Engineer: A glutamate juts from a helix of the target, right next to an isoleucine, putting a charge beside a nonpolar patch. The protein is 2-amino-4-hydroxy-6-hydroxymethyldihydropteridine diphosphokinase from Xylanibacter rodentium, or possibly one domain of it.

The target sequence is MATISRQSPQKVIMALGTNTGQNANISLALNRLGNIITDMKCSRKMWTEPIGMKSGTNSTDEKFLNILVSGHCSATHECLREILKNIEIECGRTDASKSEGIIPMDIDVLKYGDNTEHVEDWQRDYIKILIKEI

The starting minibinder, 87 residues long, is QPPPEVEYTKGFKNFSEEEKERIAKEVIKILEKKVGDLTAAKIFLLQGKPGSKNITLNIAARNKKGEDYYAVFKNGELKKIKKLKKQ

Predicted starting complex, target first:
């Protein structure tokens, strides 16, 4: 039997962030993740200012809404990344949106099993706060 | 040719066995035309309810050559297929 389809569930931690359609896109992404992540826990949602982006409008549409998600995933790491890419596209990611600083959904895998990624992001204040809730 | 072993993820919890088998047969038939006979498949339900036409599946599959594939089906149509590297 192929290990890709029979892998034991791995502990995962993901960070979701979006600066457009924020509540709708978070809800959509969480719905999709809820179908594949077992024992899923979510932090509260948290607004942050855009990193490296101009904040001249000060509208909520330009701020990021963030949430952390933990649980277990039976997809391999590579398969999970492909699934997450498709969720991002479903929320509206395009080459054009990225070039304009419009982020309908970014899903970063912070932890997959024993692998810890995005080490610099773990240092951010909102990650430190939200990680305690999952 | 014996059918592949199929695993369904938690998103299918409210689907009948008959409906799950129908869905699997449709997607496996299409995948086997593309990548040869399968030995295993895991079917992730990303979107859909029992009886709905609006169904999105992500599939991890292995063929008899031991090659692993990732595929996306939307409403019964194959939208993406990619050979995966083993970890």
């Amino acid at each position: 039997m192929a290990t890709i389809s029979r892998q034991s569930p791995q502990k995962v931690i993901m960070a979701l962030g979006t600066n457009t359609g924020q509540n709708a896109n978070i809800s959509l992404a969480l719905n999709r993740l809820g179908n594949i992540i077992t024992d899923m826990k979510c932090s509260r949602k948290m607004w942050t200012e855009p990193i490296g982006m101009k904040s001249g409008t000060n509208s909520t549409d330009e701020k990021f809404l963030n949430i952390l998600v933990s649980g277990h995933c039976s997809a391999t790491h590579e398969c999970l990344r492909e699934i997450l890419k498709n969720i991002e596209i479903e929320c509206g990611r395009t080459d054009a949106s990225k070039s304009e600083g419009i982020i309908p959904m970014d899903i970063d895998v912070l932890k997959y099993g024993d692998n810890t990624e995005h080490v610099e992001d773990w240092q951010r204040d909102y990650i430190k706060i939200l990680i305690k809730e999952i | 040719q014996p059918p592949p072993e199929v695993e369904y993820t938690k998103g299918f919890k409210n689907f009948s066995e008959e409906e799950k088998e129908r869905i699997a047969k449709e997607v496996i038939k299409i995948l086997e035309k593309k990548v040869g006979d399968l030995t295993a498949a895991k079917i992730f339900l990303l979107q859909g309810k029992p009886g709905s036409k609006n169904i999105t599946l992500n599939i991890a599959a292995r063929n008899k050559k031991g090659e692993d594939y990732y595929a996306v089906f939307k409403n019964g149509e194959l939208k993406k297929i990619k050979k995966l590297k083993k970890q």

How do they meet?

Analyst: Every structure and binding effect here is computed, and none is measured. That glutamate, the target's Glu82, forms salt bridges with binder Lys80 and Lys82. Binder Phe44 and Leu46, on the second strand, cover the target's Ile36, Ile83 and Ile87 between them.

Engineer: Binder Lys82, on the fifth strand, also lies near the target's like-charged Lys85. Is Lys82His likely to hurt the interaction?

Analyst: Yes, it likely hurts it badly. The complex cannot be modelled reliably. Histidine is shorter and mostly neutral, so it presumably cannot keep the salt bridge.

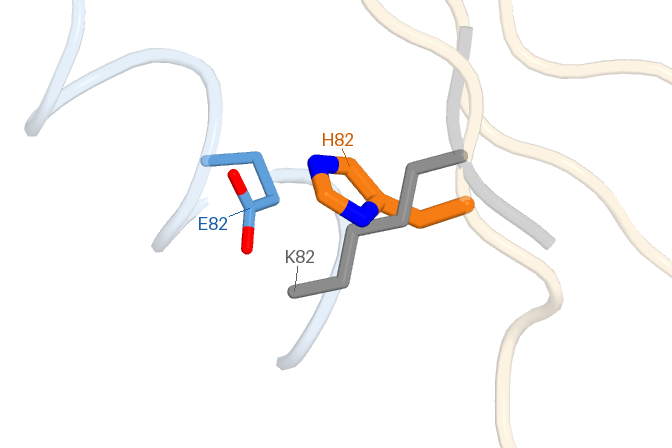
Lys82His beside target Glu82, with the old side chain gray, the new one orange and target residues blue. Here and below, any dashes link polar atoms that lie close in one sampled model; only those that persist from model to model count as bonds in the text.

Engineer: Binder Tyr70, on the fourth strand, rests against target Glu82, and the backbone of binder Lys85, in a loop, hydrogen-bonds to target Glu78. Is Tyr70Arg/Lys85Glu predicted to bind more tightly than the running best?

Analyst: No; predicted binding is far weaker, with no dependable arrangement. Losing the ring could matter, as could placing an acid near Glu78, but the effects cannot be separated.

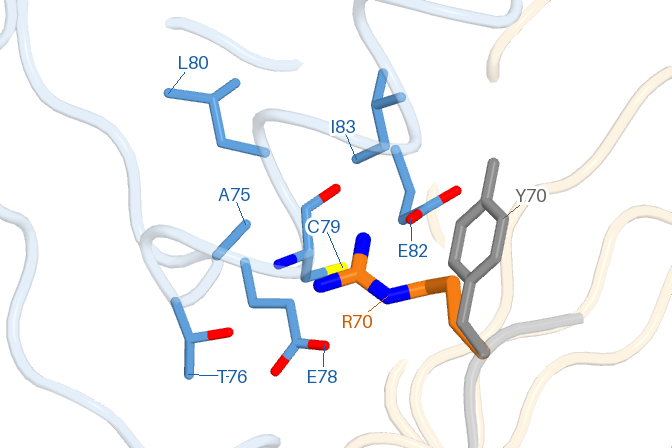
Tyr70Arg overlaid on the earlier pose, with target residues including Glu78, Glu82 and Ile83.

Engineer: Lys85Arg keeps the binder's positive charge beside that backbone bond to Glu78. Is it expected to be worse at binding than the running best?

Analyst: Yes, much worse in the prediction, and its placement is uncertain. The contacts don't explain this, since arginine has the same backbone.

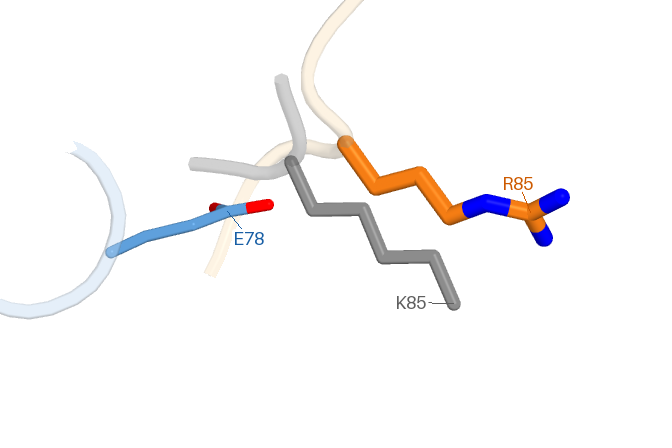
Lys85Arg overlaid on the earlier pose, with target Glu78.

Engineer: Binder Leu45, on the second strand, only grazes target Asn35 and Ile36. Should Leu45Ser be avoided?

Analyst: Yes, predicted binding drops sharply, and no trustworthy pose emerges. Leucine may support the binder's own fold, holding Phe44 and Leu46 in position as a small polar serine cannot.

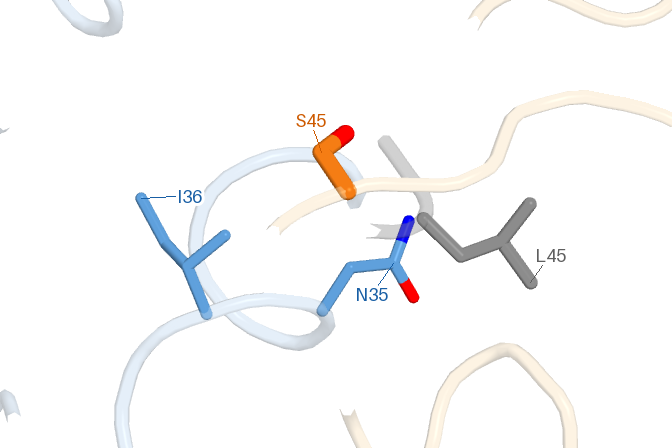
Leu45Ser near target Asn35 and Ile36.

Engineer: Binder Leu84 sits in a loop against target Glu78. Is Leu84Arg likely to hurt?

Analyst: Yes, it likely hurts a great deal, leaving the docking unresolved. Arginine might seem a natural partner for glutamate, but this spot may need leucine's nonpolar shape instead.

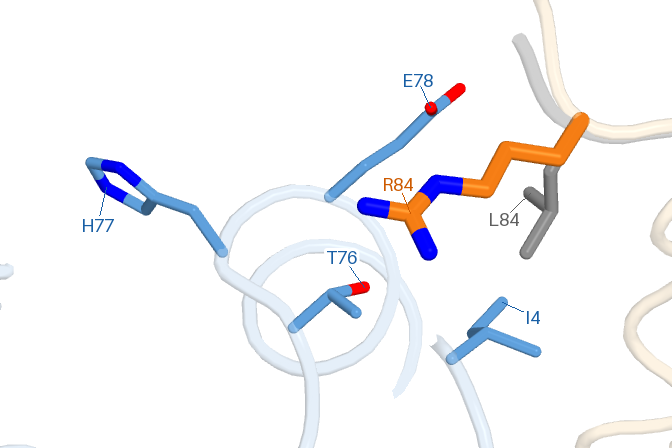
Leu84Arg overlaid on the earlier pose, with target Ile4, Thr76, His77 and Glu78.

Engineer: Binder Gln47, on the second strand, lies along target Arg32 and hydrogen-bonds to it. Binder Asp68, on the fourth, touches target Ile4. Does Gln47Asp/Asp68Leu bind more tightly in the model?

Analyst: No; modelled binding is weaker, and the pose is doubtful. Both substitutions look complementary, acid toward arginine and leucine toward isoleucine. Aspartate may lack glutamine's reach, though either could be responsible.

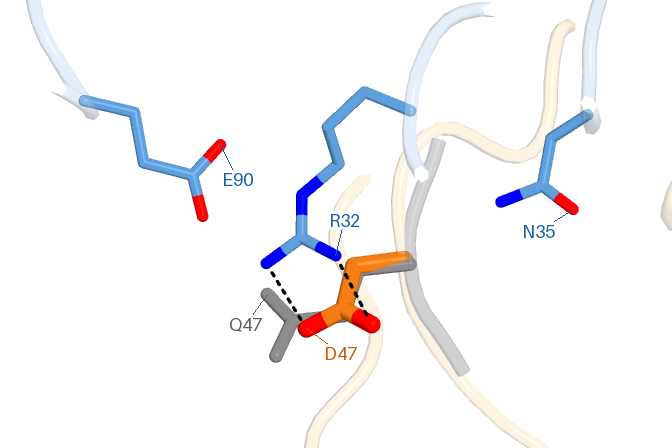
Gln47Asp with target Arg32, Asn35 and Glu90.

Engineer: Binder Ala60, on the third strand, also meets target Ile4. Is Ala60Lys expected to be worse than the running best?

Analyst: Yes, it is predicted to be far worse, without a settled complex. A long, charged side chain probably cannot fit where a methyl group meets isoleucine.

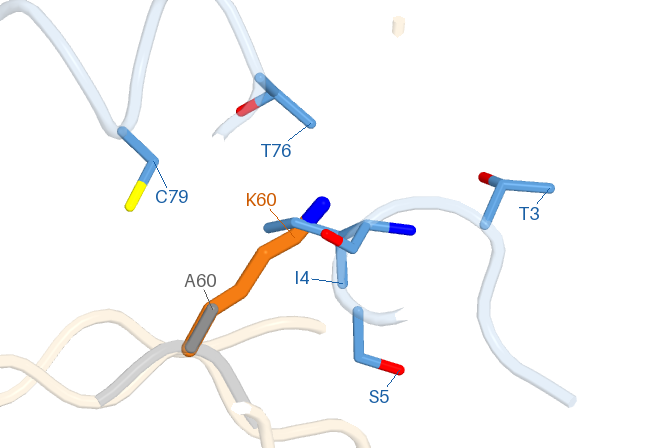
Ala60Lys overlaid on the earlier pose, with target residues including Ile4, Thr76 and Cys79.

Engineer: Leu84Val keeps the binder nonpolar where it touches target Glu78. Should it be avoided?

Analyst: Yes, computed binding falls steeply, and the placement is again unreliable. With arginine and valine both faring poorly, leucine's particular length and shape seem to matter.

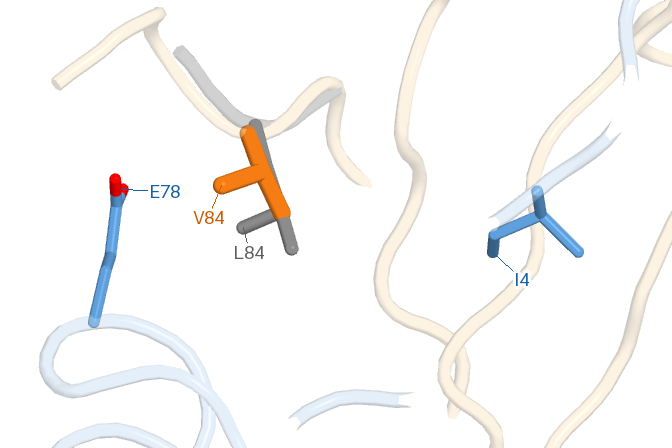
Leu84Val with target Ile4 and Glu78.

Engineer: Binder Lys10, in a loop, hydrogen-bonds to the backbone of target Gly34 and touches Asn35 and Thr38. The binder's terminal Gln87 just brushes target Glu78. Is Lys10His/Gln87Glu likely to hurt?

Analyst: No, it should help, and it becomes the running best. His10 keeps lysine's contacts and adds target Ile36 and Ile37, while Glu87 has no lasting partner. The ring's broader fit is a plausible cause, though neither substitution appears alone.

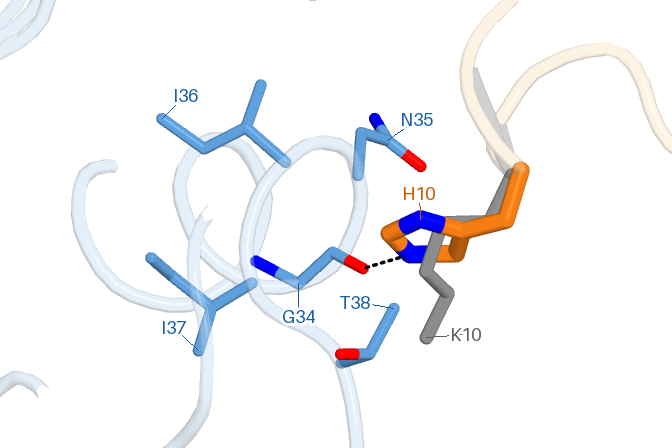
Lys10His against target Gly34, Asn35, Ile36, Ile37 and Thr38.

Engineer: In this new background, binder Lys82 still pairs with target Glu82, near target Lys85. Is Lys82Asp predicted to bind more tightly?

Analyst: No; predicted binding is much weaker. The salt bridge gives way to neighboring negative charges, and binder Leu84 loses a contact with target Cys79. Together with the histidine result, this suggests that attraction to Glu82 outweighs any repulsion from the target's Lys85.

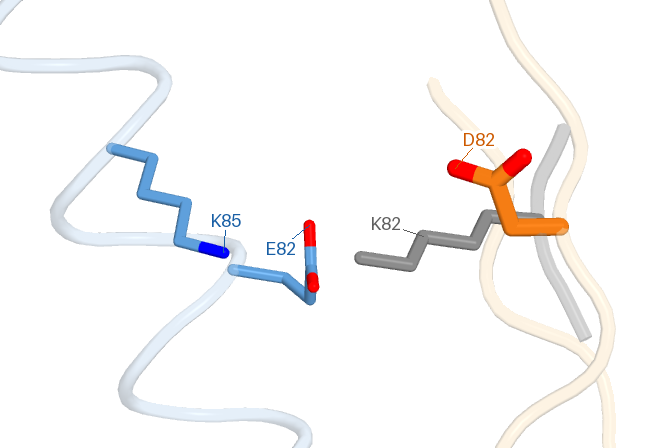
Lys82Asp with target Glu82 and Lys85.

Engineer: Binder Gly11, in a loop, now skims target Asn35, and binder Asn58, on the third strand, contacts target Ile83. Is Gly11Ser/Asn58Glu expected to be worse?

Analyst: Yes, it is predicted to be worse. Ser11 settles against Asn35 and Glu58 still touches Ile83. However, binder Gln47 no longer lies along Arg32, and binder Tyr70 loses the running best's hydrogen bond to the Glu82 backbone. Either substitution might nudge the binder out of position.

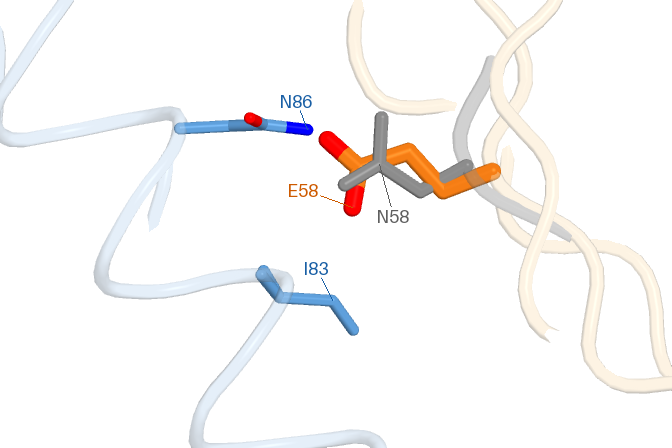
Asn58Glu with target Ile83 and Asn86.

Engineer: Binder Phe44 covers target Ile36, Ala75 and Ile83. Binder Leu46 contacts target Arg32, Ile36 and Ile87, and its backbone bonds to Asn35. Should Phe44Leu/Leu46Trp be avoided?

Analyst: Yes, predicted binding drops heavily. Trp46 reaches target Ile83, Asn86 and Glu90 but gives up Ile36 and the Asn35 bond, while Leu44 loses Ala75 and Ile83. Binder Glu87 gains contacts around Glu78, yet His10 leaves Ile36, Ile37 and Thr38. Together, the substitutions appear to shift the whole interface.

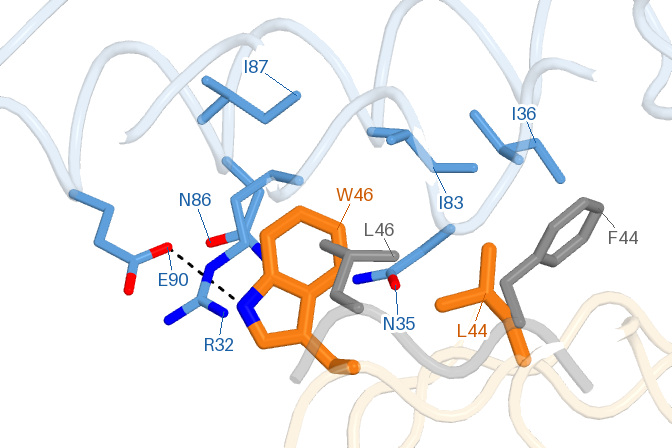
Phe44Leu/Leu46Trp with target residues including Arg32, Ile36, Ile83, Ile87 and Glu90.

Engineer: Binder Leu84 now touches target Cys79 as well as Glu78. Is Leu84Arg likely to hurt in this background?

Analyst: Yes, it likely hurts severely here too, with no credible docking. That strengthens the inference that this position prefers leucine's fit to a charge.

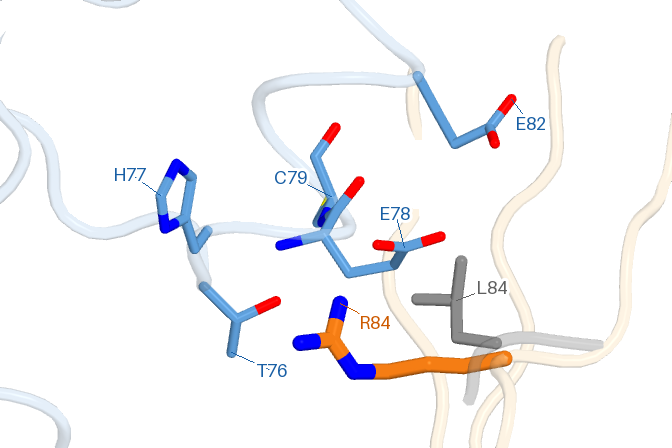
Leu84Arg overlaid on the earlier pose, with target residues including Glu78, Cys79 and Glu82.

Engineer: Binder Glu5, on the first strand, pairs with target Arg6 in the starting design but now has no consistent partner. Binder Thr9, in a loop, lightly touches target Asn35 and Ser74. Does Glu5Lys/Thr9Leu bind more tightly in the model?

Analyst: No; modelled binding is far weaker, and the geometry is uncertain. Such faint contacts don't account for a loss this large.

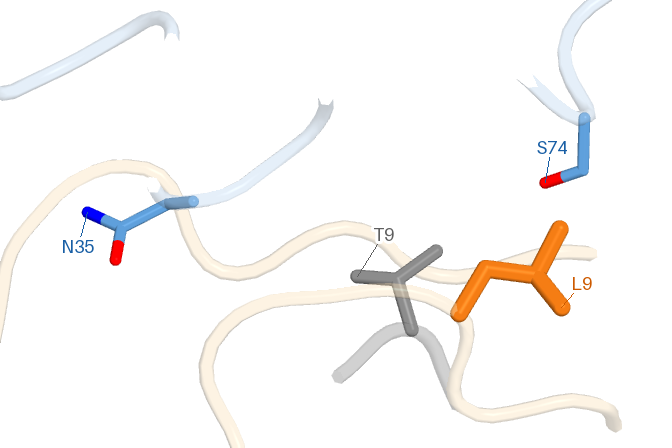
Thr9Leu overlaid on the earlier pose, with target Asn35 and Ser74.

Engineer: Binder Tyr70 bonds to the Glu82 backbone and lies against target Glu82 and Ile83, while Glu5 remains unpartnered. Is Glu5Lys/Tyr70His expected to be worse?

Analyst: Yes, considerably worse by prediction. His70 touches target Cys79 and Glu82 but loses the hydrogen bond and Ile83, and Lys5 merely grazes target Thr3. Tyrosine's reach may matter, but Glu5Lys appears in the previous design too and could contribute.

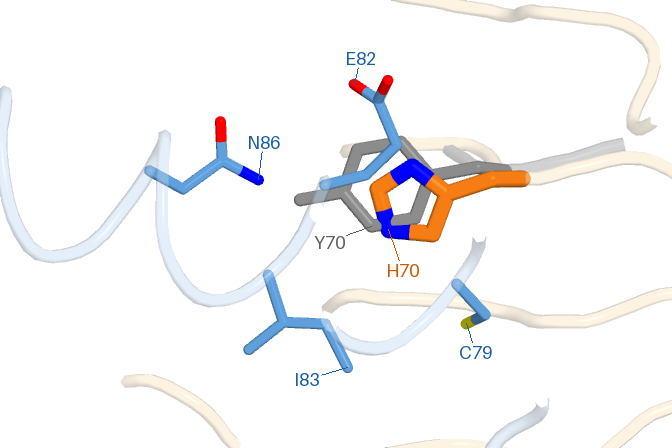
Tyr70His with target Cys79, Glu82, Ile83 and Asn86.

Engineer: Binder His10 spans the target from Gly34 to Thr38, and binder Val72, on the fourth strand, hardly reaches target Asn86. Should His10Asp/Val72Tyr be avoided?

Analyst: Yes, computed binding drops greatly, with no convincing pose. Aspartate cannot donate a side-chain hydrogen bond to Gly34 as lysine and histidine can, and tyrosine may crowd the helix. Either could explain it.

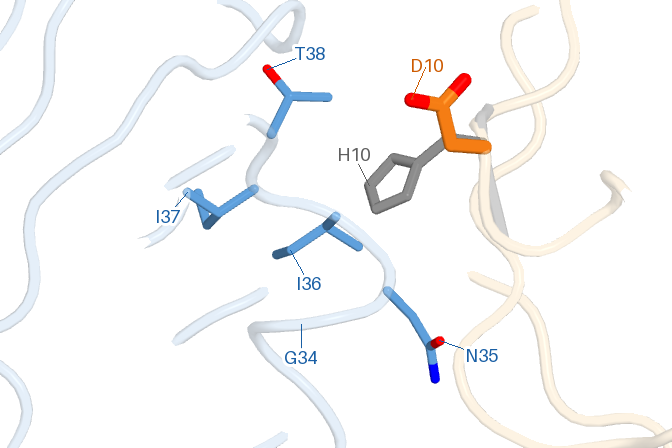
His10Asp overlaid on the earlier pose, with target Gly34 through Thr38.

Engineer: Binder Lys42, on the second strand, hydrogen-bonds to target Ser74, including its backbone. Is Lys42Gln likely to hurt?

Analyst: No, it should improve binding, and it is carried forward as the running best. Gln42 keeps the bond to the Ser74 backbone and nestles against target Ile4. Binder Arg62 also gains contact with Ile4, and Gly11 regains a backbone bond with Asn35. A shorter, neutral amide probably sits more easily beside that nonpolar residue.

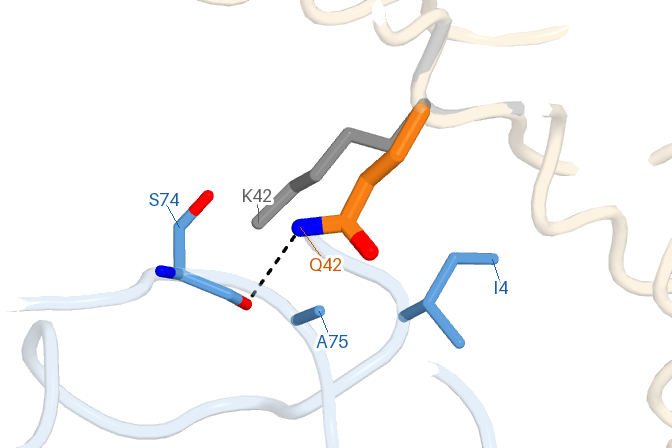
Lys42Gln with target Ile4, Ser74 and Ala75.

Engineer: Binder Asn58 still contacts target Ile83. Is Asn58Phe predicted to bind more tightly than the running best?

Analyst: No; predicted binding is weaker. Phe58 adds target Cys79 and Glu82, and His10 gains a bond to the Asn35 backbone. But binder Tyr70 loses its hydrogen bond, Lys80 its salt bridge and Leu84 its Cys79 contact. The Glu58 design also loses that Tyr70 bond, so larger side chains here may displace their neighbors.

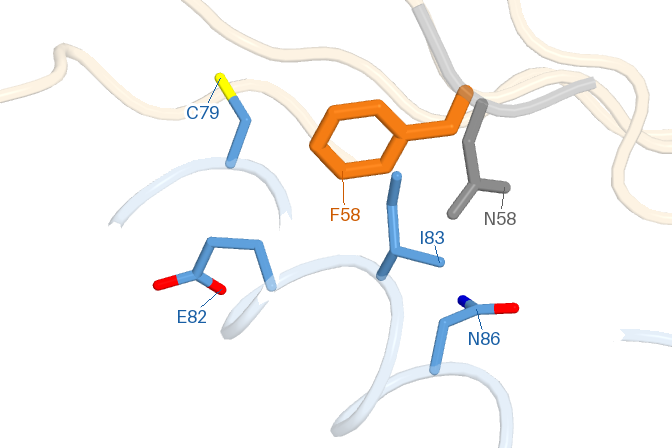
Asn58Phe with target Cys79, Glu82, Ile83 and Asn86.

Engineer: Which design is best overall?

Analyst: The one carrying Lys10His/Lys42Gln/Gln87Glu. It is predicted to bind far better than the starting design, with a confidently modelled interface.

Its sequence is QPPPEVEYTHGFKNFSEEEKERIAKEVIKILEKKVGDLTAAQIFLLQGKPGSKNITLNIAARNKKGEDYYAVFKNGELKKIKKLKKE

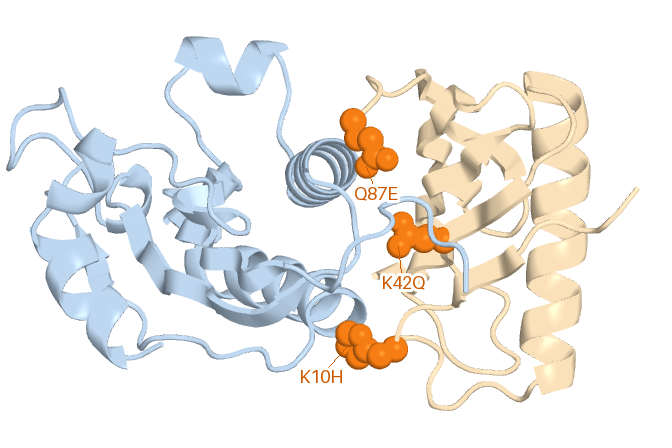
The final complex, target pale blue and binder pale orange, with side chains that differ from the start as orange spheres.

Engineer: What does this target want from a binder?

Analyst: The predictions favor a nonpolar center, with binder Phe44 and Leu46 over the target's Ile36, Ile83 and Ile87, and Leu45 retained between them. Around target Glu82, they favor positive charge from binder Lys82, accompanied by Lys80 and Tyr70's ring and hydrogen bond. Binder Leu84 suits the spot by target Cys79, and a compact Asn58 leaves these neighbors room.

At the edges, they favor hydrogen-bond donors that also fit snugly: binder His10 by target Gly34, Gln47 along Arg32, and a neutral Gln42 between Ser74 and Ile4, with a small Ala60 nearby. Support for Gln42 is direct, whereas positions 10, 44, 46, 47 and 70 change only in pairs.

They argue against removing the positive charge at binder position 82, enlarging 58 or 60, and replacing Leu45, Leu84 or Lys85, even with a similar residue at the last two. Added contacts are not expected to help when they cost established ones.